# Side-chain substitutions in a minibinder against bacterial chorismate mutase

The starting design, an 89-residue minibinder, rested its first and third helices against a largely helical surface of bacterial chorismate mutase.

Target sequence: MKIEDLRIEIDAIDDELLRLLNRRAQLAIEVGTLKLAAGLPLYDPDREQRILTRLCHTNTGPLDHQAITKLFERIIQEARRIESHAAEVAGATVIREV

Starting design: SKPSKEEIFEEFKKIYELVVNTVEENLEKRGGTEKDKEFVKRLRKKTEDLALNSIEKNYGKSFEEQLEIFKKDLRYLIFSRVFLYLASQ

Computed backbone of the complex, before any changes:
Amino acid sequence: MKIEDLRIEIDAIDDELLRLLNRRAQLAIEVGTLKLAAGLPLYDPDREQRILTRLCHTNTGPLDHQAITKLFERIIQEARRIESHAAEVAGATVIREV
Amino acid sequence: SKPSKEEIFEEFKKIYELVVNTVEENLEKRGGTEKDKEFVKRLRKKTEDLALNSIEKNYGKSFEEQLEIFKKDLRYLIFSRVFLYLASQ
Repeated sequence: MKIEDLRIEIDAIDDELLRLLNRRAQLAIEVGTLKLAAGLPLYDPDREQRILTRLCHTNTGPLDHQAITKLFERIIQEARRIESHAAEVAGATVIREV
Repeated sequence: SKPSKEEIFEEFKKIYELVVNTVEENLEKRGGTEKDKEFVKRLRKKTEDLALNSIEKNYGKSFEEQLEIFKKDLRYLIFSRVFLYLASQ
């Protein structure tokens, strides 16, 4: 097996990861939209902690718990950034005050 | 006395115009592209249609109840359309 064969498989995995991350972001946006329409807060630290706890518990390696935590904290952070940006453009403060 | 549909529409228009104008201003701060202007134009039309449809559907309820339904639907419309627009950029 050549290095190039492994790189081809890694590229395919990266394509899948990108697709899954964008689907996750789309679902986070849909949840955020429903929360804002219902007047609920977007920030849910208990939910975020439950995500990390579950993933670390089910993890079989070779990534360790520190790696899983760092990766998913960043994924969650980027989803929140997208939601905050869209809420800012939409004028969430003005909408709440109407 | 109970407000007419026309009186209700004028109150709803004050609200949706304020919200759409805010979106327009925020997009203009970021450059105000021709795509942004077209998006705002479509958004104004959708919020007007939402107001008209809300009044037809809910006429008969108290004004306060109609207003709260419209505000909830407007918030959902604005956030969902802005999210989708920004994601398409």

Binder helix 1 lay along the target stretch from His85 to Val98. Helix 3 shared that stretch and also reached target Ile29 through Ala37, mainly with aromatic side chains. All structures and effects on binding described here were computed, and none was measured at the bench. Each mutant was made from, and compared with, the best design so far, and every substitution was in the binder.

## 1. Positions 15 and 30

Methionine in place of Ile15 and leucine in place of Arg30, both in helix 1, were predicted to be harmless. Met15 only grazed target Val98, which isoleucine had rested against, and Leu30 gave up arginine's hydrogen bond to target His85. Neither original contact appeared essential, but the starting design was retained.

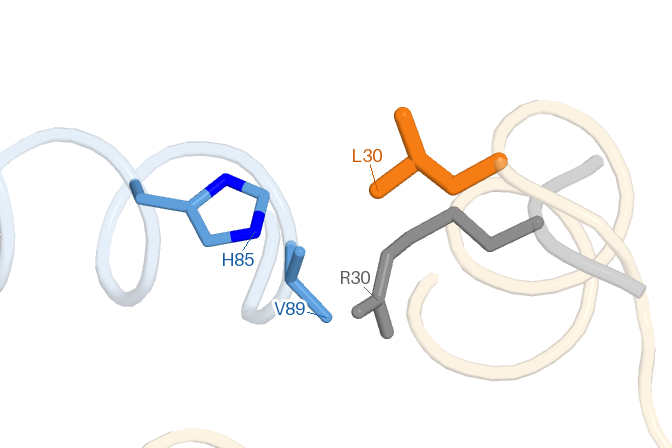
Leucine in place of Arg30 near target His85 and Val89, with the old side chain gray, the new one orange and target residues blue. Each close-up shows one of several predicted models, with close polar atoms joined by dashes; only those that persist from model to model count as bonds in the text.

## 2. Positions 21 and 82

With lysine in place of Asn21 (helix 1) and isoleucine in place of Val82 (helix 3), the mutant ranked lower and was dropped. It could not be placed reliably on the target. Asn21 had made no lasting contact, whereas Val82 had nestled against target Ala86, Val89 and Ala90, where an extra carbon may not have fitted.

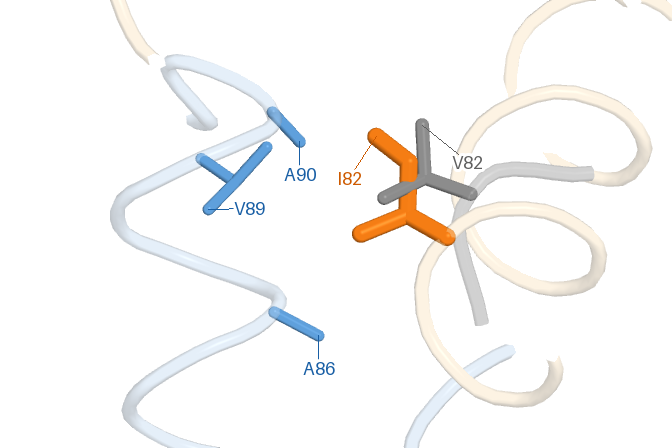
Isoleucine in place of Val82, with target Ala86, Val89 and Ala90.

## 3. Positions 22 and 72

Phenylalanine in place of Thr22 (helix 1) and leucine in place of Lys72 (helix 3) were predicted to be harmful together, and were not kept. The binder's position became uncertain. A ring may have been too bulky where threonine had met target Val94, although the loss of Lys72, which only brushed target Ala37, could also have mattered.

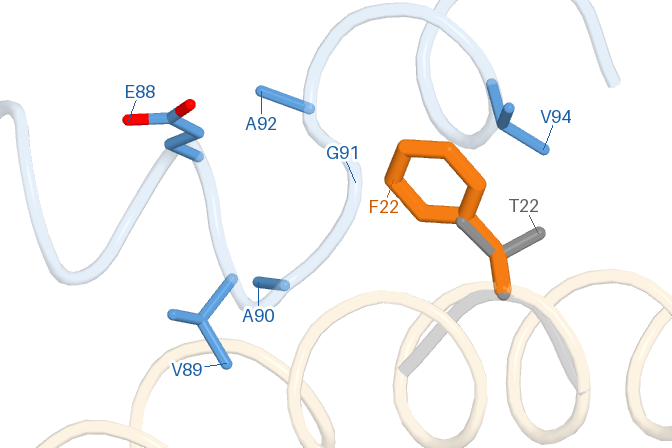
Phenylalanine in place of Thr22, laid onto the earlier design's pose, near target Val89, Ala90 and Val94.

## 4. Positions 79 and 84

Methionine in place of Phe79 and arginine in place of Leu84, both in helix 3, left predicted binding essentially unchanged and were not adopted. Met79 kept target Leu36 but exchanged Ala90, Ala92 and Ile95 for Thr33, Ala86 and Ala87, suggesting that an aromatic ring was dispensable. Arg84 lost leucine's faint contact with target Gln26.

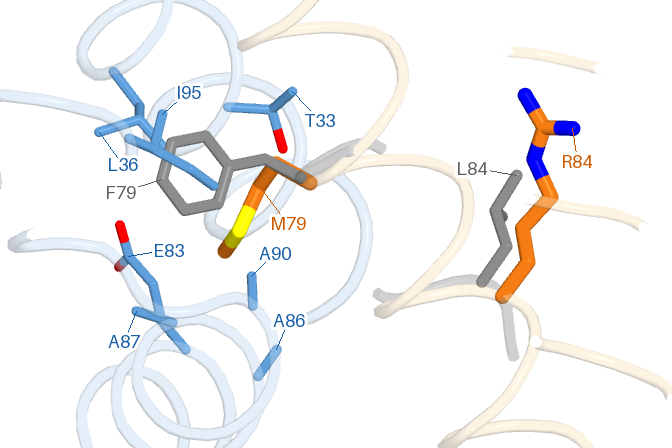
Methionine in place of Phe79 and arginine in place of Leu84, with target Thr33, Leu36, Ala86 and Ala87.

## 5. Positions 30 and 78

The modelled interface deteriorated with histidine in place of Arg30 and leucine in place of Ile78 (helix 3). No dependable binding arrangement emerged, and the pair was discarded. Arginine had already proved replaceable, so the fit of Ile78 against target Ala90 and Ile95 may have mattered, though histidine could itself have been unsuitable.

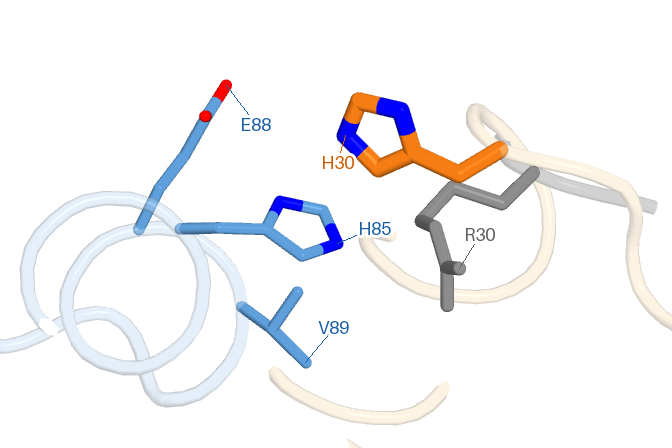
Histidine in place of Arg30, with target His85, Glu88 and Val89.

## 6. Positions 80 and 83

Lysine in place of Ser80 and histidine in place of Phe83, both in helix 3, improved predicted binding, giving a new best design so far. Serine had only skimmed target Thr33, but the longer, positive lysine formed a salt bridge with target Glu30, to which binder Tyr76 also gained a hydrogen bond. His83 retained only target Ile29 from phenylalanine's broader patch. Binder Arg75 replaced Lys71 in bonding to the target's Val98 backbone and also reached that of Ile95. The added polar contacts plausibly outweighed the lost packing.

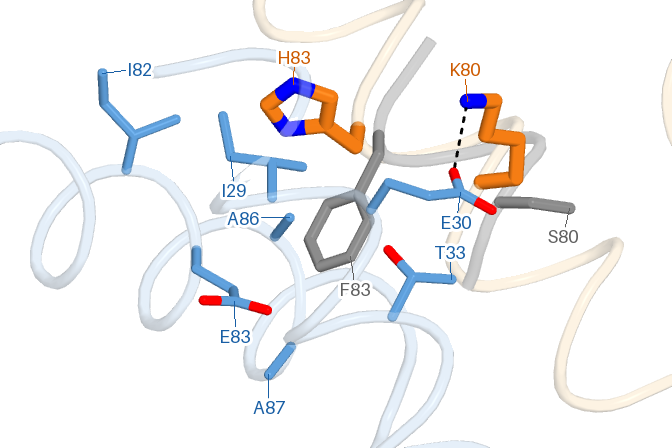
Lysine in place of Ser80 and histidine in place of Phe83, with target Ile29, Glu30 and Thr33.

## 7. Positions 30 and 83

A mutant with phenylalanine in place of Arg30 and glycine in place of His83 was less likely to bind, by the model, and was set aside. Phe30 lay against target His85, Glu88 and Val89 without arginine's hydrogen bond. Gly83 scarcely reached target Ile29, and its flexibility may also have weakened helix 3.

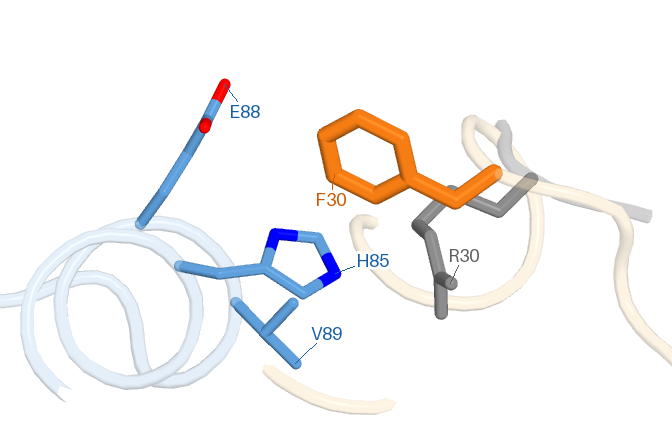
Phenylalanine in place of Arg30, with target His85, Glu88 and Val89.

## 8. Positions 18 and 86

Alanine in place of both Leu18 (helix 1) and Leu86 (helix 3) sharply reduced predicted binding, and neither was kept. The model found no convincing placement. Leu18 had covered target Val94, and Leu86 target His85, Ala86 and Val89, so the truncations probably removed needed nonpolar surface.

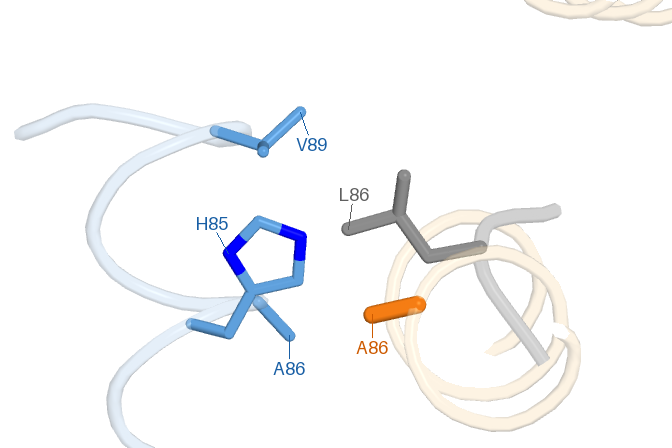
Alanine in place of Leu86, with target His85, Ala86 and Val89.

## 9. Positions 15 and 83

Leucine in place of Ile15 and proline in place of His83 ranked lower and were rejected. Leu15 still met target Val98, and Pro83 touched target Ile29 and Ala86. Although the backbone of binder Phe79 gained a hydrogen bond to target Thr33, Tyr76 and Lys80 both lost their bonds to target Glu30. Proline may have distorted the helix carrying them.

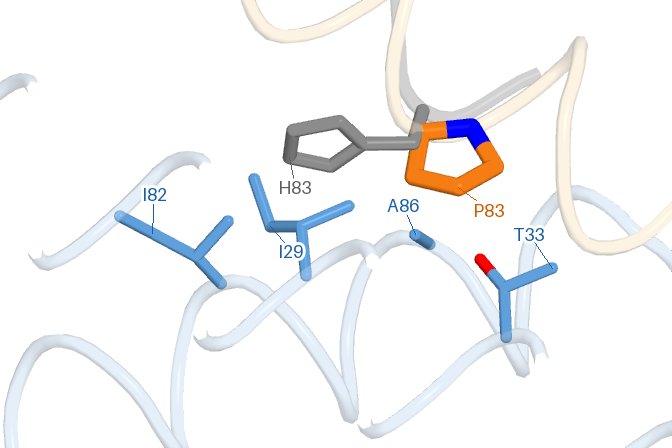
Proline in place of His83, with target Ile29, Thr33, Ile82 and Ala86.

## 10. Positions 78 and 80

Alanine in place of Ile78 and tryptophan in place of Lys80 were predicted to be very harmful and went no further. The complex was poorly defined. Tryptophan could not form lysine's salt bridge with target Glu30, and alanine offered less nonpolar surface to target Ala90 and Ile95; either loss could have been responsible.

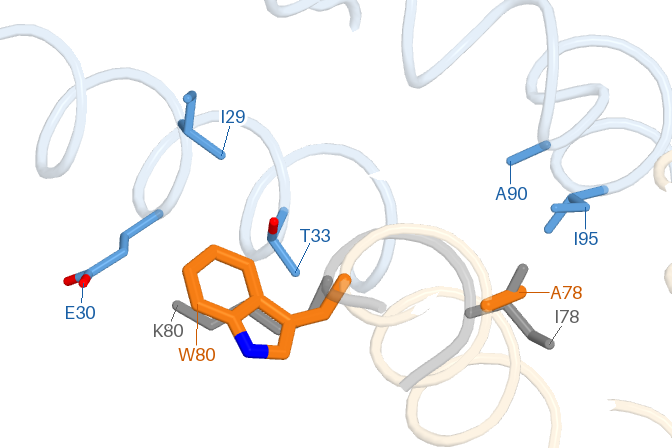
Tryptophan in place of Lys80 and alanine in place of Ile78, with target Glu30, Ala90 and Ile95.

## 11. Positions 72 and 86

With leucine in place of Lys72 and phenylalanine in place of Leu86, the modelled interface deteriorated markedly, and the mutant was dropped. Its placement was unreliable. A rigid ring may have suited target His85, Ala86 and Val89 less well than leucine had, but Leu72 had also been present in mutant 3 and could not be excluded.

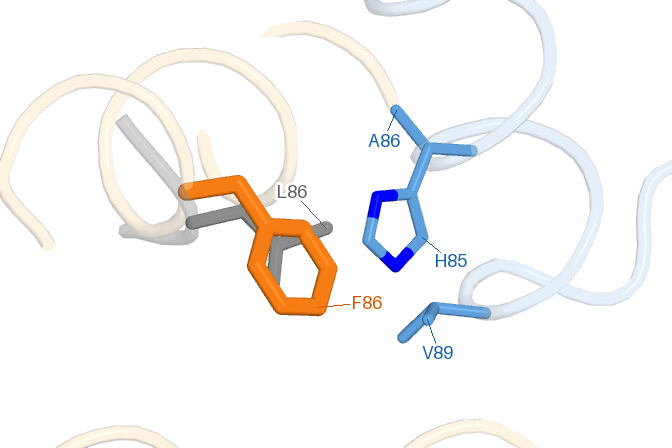
Phenylalanine in place of Leu86, with target His85, Ala86 and Val89.

## 12. Positions 30 and 79

Aspartate in place of Arg30 and tryptophan in place of Phe79 made the design far less likely to bind, by the model, and were discarded. No trustworthy pose remained. Tryptophan may have overfilled the space among target Leu36, Ala37, Ala87, Ala90 and Ile95, while aspartate may have been repelled by target Glu88.

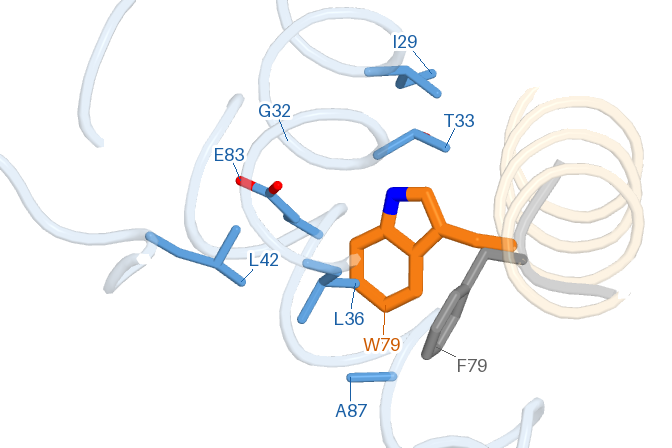
Tryptophan in place of Phe79, with target Ile29, Thr33, Leu36 and Ala87.

## 13. Positions 23 and 79

The mutant with tyrosine in place of Val23 (helix 1) and leucine in place of Phe79 ranked much lower and was not retained. The model could not settle on a pose. Since position 79 had tolerated methionine, crowding by tyrosine where valine had met target Ala90 was a plausible cause, though leucine was not tested alone.

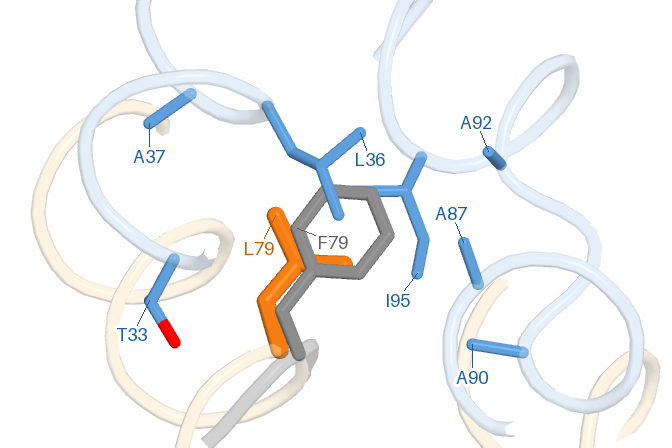
Leucine in place of Phe79, with target Leu36, Ala37, Ala90 and Ile95.

## 14. Positions 30 and 79

Isoleucine in place of both Arg30 and Phe79 was predicted to be helpful, and this mutant became the best design so far. Ile30 only grazed target His85 and Val89, without arginine's hydrogen bond. Ile79 sat against target Thr33 and Leu36, a smaller patch than phenylalanine's, and binder Arg75 lost its bonds to the backbone of target Ile95 and Val98. These contacts did not explain the gain.

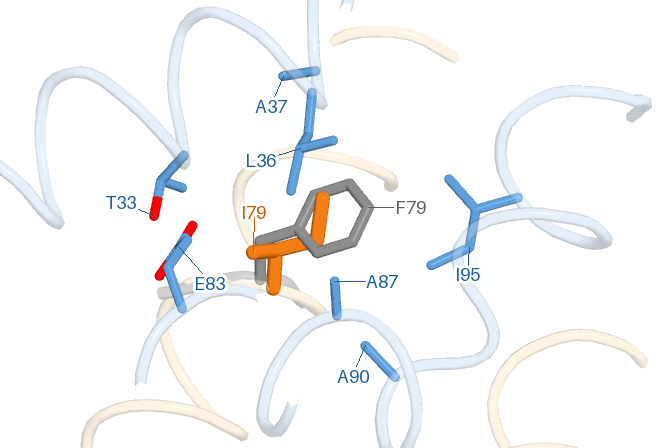
Isoleucine in place of Phe79, with target Thr33, Leu36, Ala37 and Ile95.

## 15. Positions 26 and 78

Predicted binding fell steeply with glutamine in place of Asn26 (helix 1) and methionine in place of Ile78, so both were abandoned. The pose was uncertain. Asn26 had hydrogen-bonded to the backbone of target Glu88 and Val89, which a longer amide might have overshot. Methionine also replaced a branched side chain beside target Ala90 and Ile95 with a flexible one.

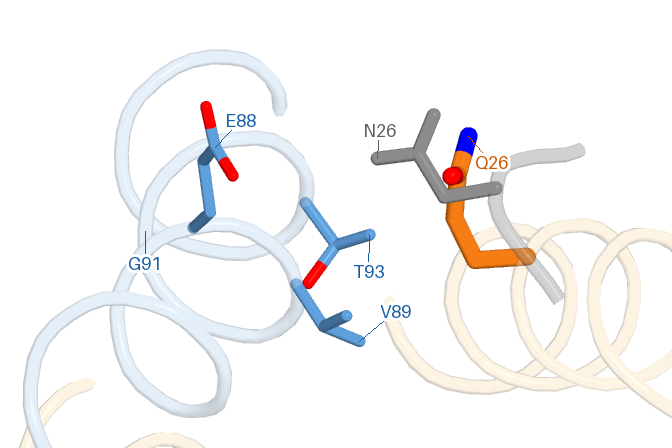
Glutamine in place of Asn26, with target Glu88, Val89, Gly91 and Thr93.

## 16. Positions 78 and 82

Alanine in place of Ile78 and glutamate in place of Val82 ranked far lower and were rejected. No credible complex was obtained. Glutamate would have pressed a charge against nonpolar target Ala86, Val89 and Ala90, probably compounding the loss of isoleucine's bulk nearby.

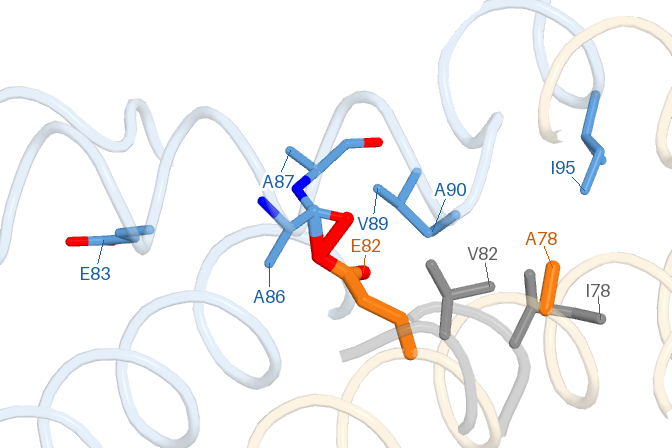
Glutamate in place of Val82 and alanine in place of Ile78, with target Ala86, Val89, Ala90 and Ile95.

## 17. Positions 19 and 75

With leucine in place of Val19 (helix 1) and lysine in place of Arg75 (helix 3), the modelled interface improved greatly, and the mutant became the best design so far. Valine had met only target Ile95, whereas the longer leucine also reached Val94 and Val98. Lys75 traded arginine's hydrogen bond to the target's Ala37 backbone for bonds to the backbone of Ile95 and Val98. Binder Ile79 and His83 broadened their contacts, while Ile15 and Ile78 lost theirs. Together, the substitutions seemed to secure the target's C-terminal segment.

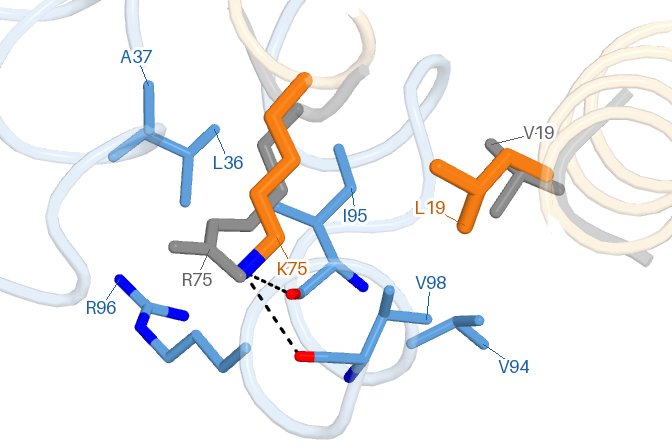
Lysine in place of Arg75 and leucine in place of Val19, with target Ala37, Val94, Ile95 and Val98.

## 18. Positions 22 and 86

Serine in place of Thr22 and arginine in place of Leu86 reduced predicted binding and were not carried forward. Ser22 still met target Val94. Arg86 hydrogen-bonded to target His85 but gave up leucine's packing with His85, Ala86 and Val89, apparently a poor exchange.

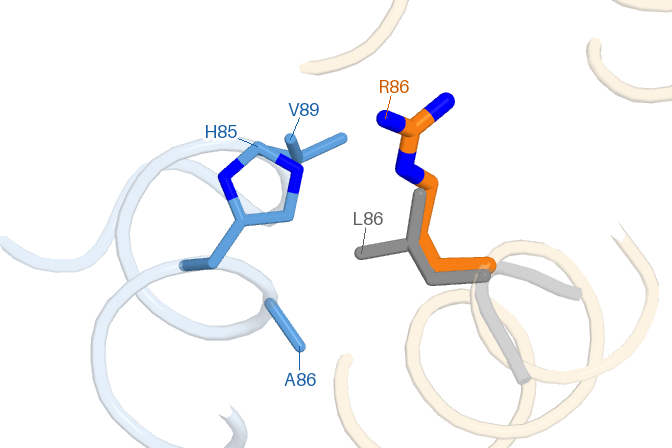
Arginine in place of Leu86, with target His85, Ala86 and Val89.

## The resulting design and the target's preferences

Mutant 17 was the best overall, ranking far above the start with a confidently predicted interface. It carried the substituted residues Leu19, Ile30, Lys75, Ile79, Lys80 and His83.

Final design: SKPSKEEIFEEFKKIYELLVNTVEENLEKIGGTEKDKEFVKRLRKKTEDLALNSIEKNYGKSFEEQLEIFKKDLKYLIIKRVHLYLASQ

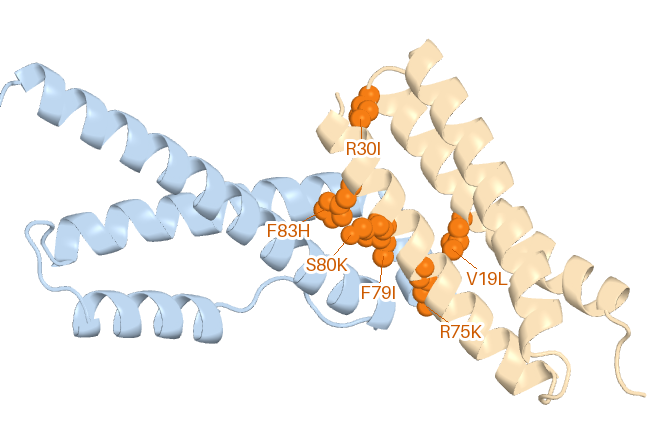
The final complex, with the target pale blue, the binder pale orange and side chains that differ from the start as orange spheres.

Because substitutions came in pairs, individual preferences remained inferences. The predictions favored moderately sized, mostly nonpolar binder side chains: Leu18, Leu19 and Thr22 over the target's Val94 to Val98 segment; Val23, Leu27, Val82 and Leu86 over target Ala86, Val89 and Ala90; and Ile79 and His83 toward target Leu36 and Ile29. They favored polar anchors around this patch, with binder Asn26 and Lys75 bonding to the target backbone, and Tyr76 and Lys80 engaging target Glu30.

They disfavored mutants with large rings at binder positions 22, 23 or 86, tryptophan at 79 or 80, alanine at 18 and 86, acidic residues at 30 or 82, and glycine or proline at 83. Every mutant that replaced Ile78 also ranked lower, so the predictions favored keeping it, even though it no longer rested against the target in the final design.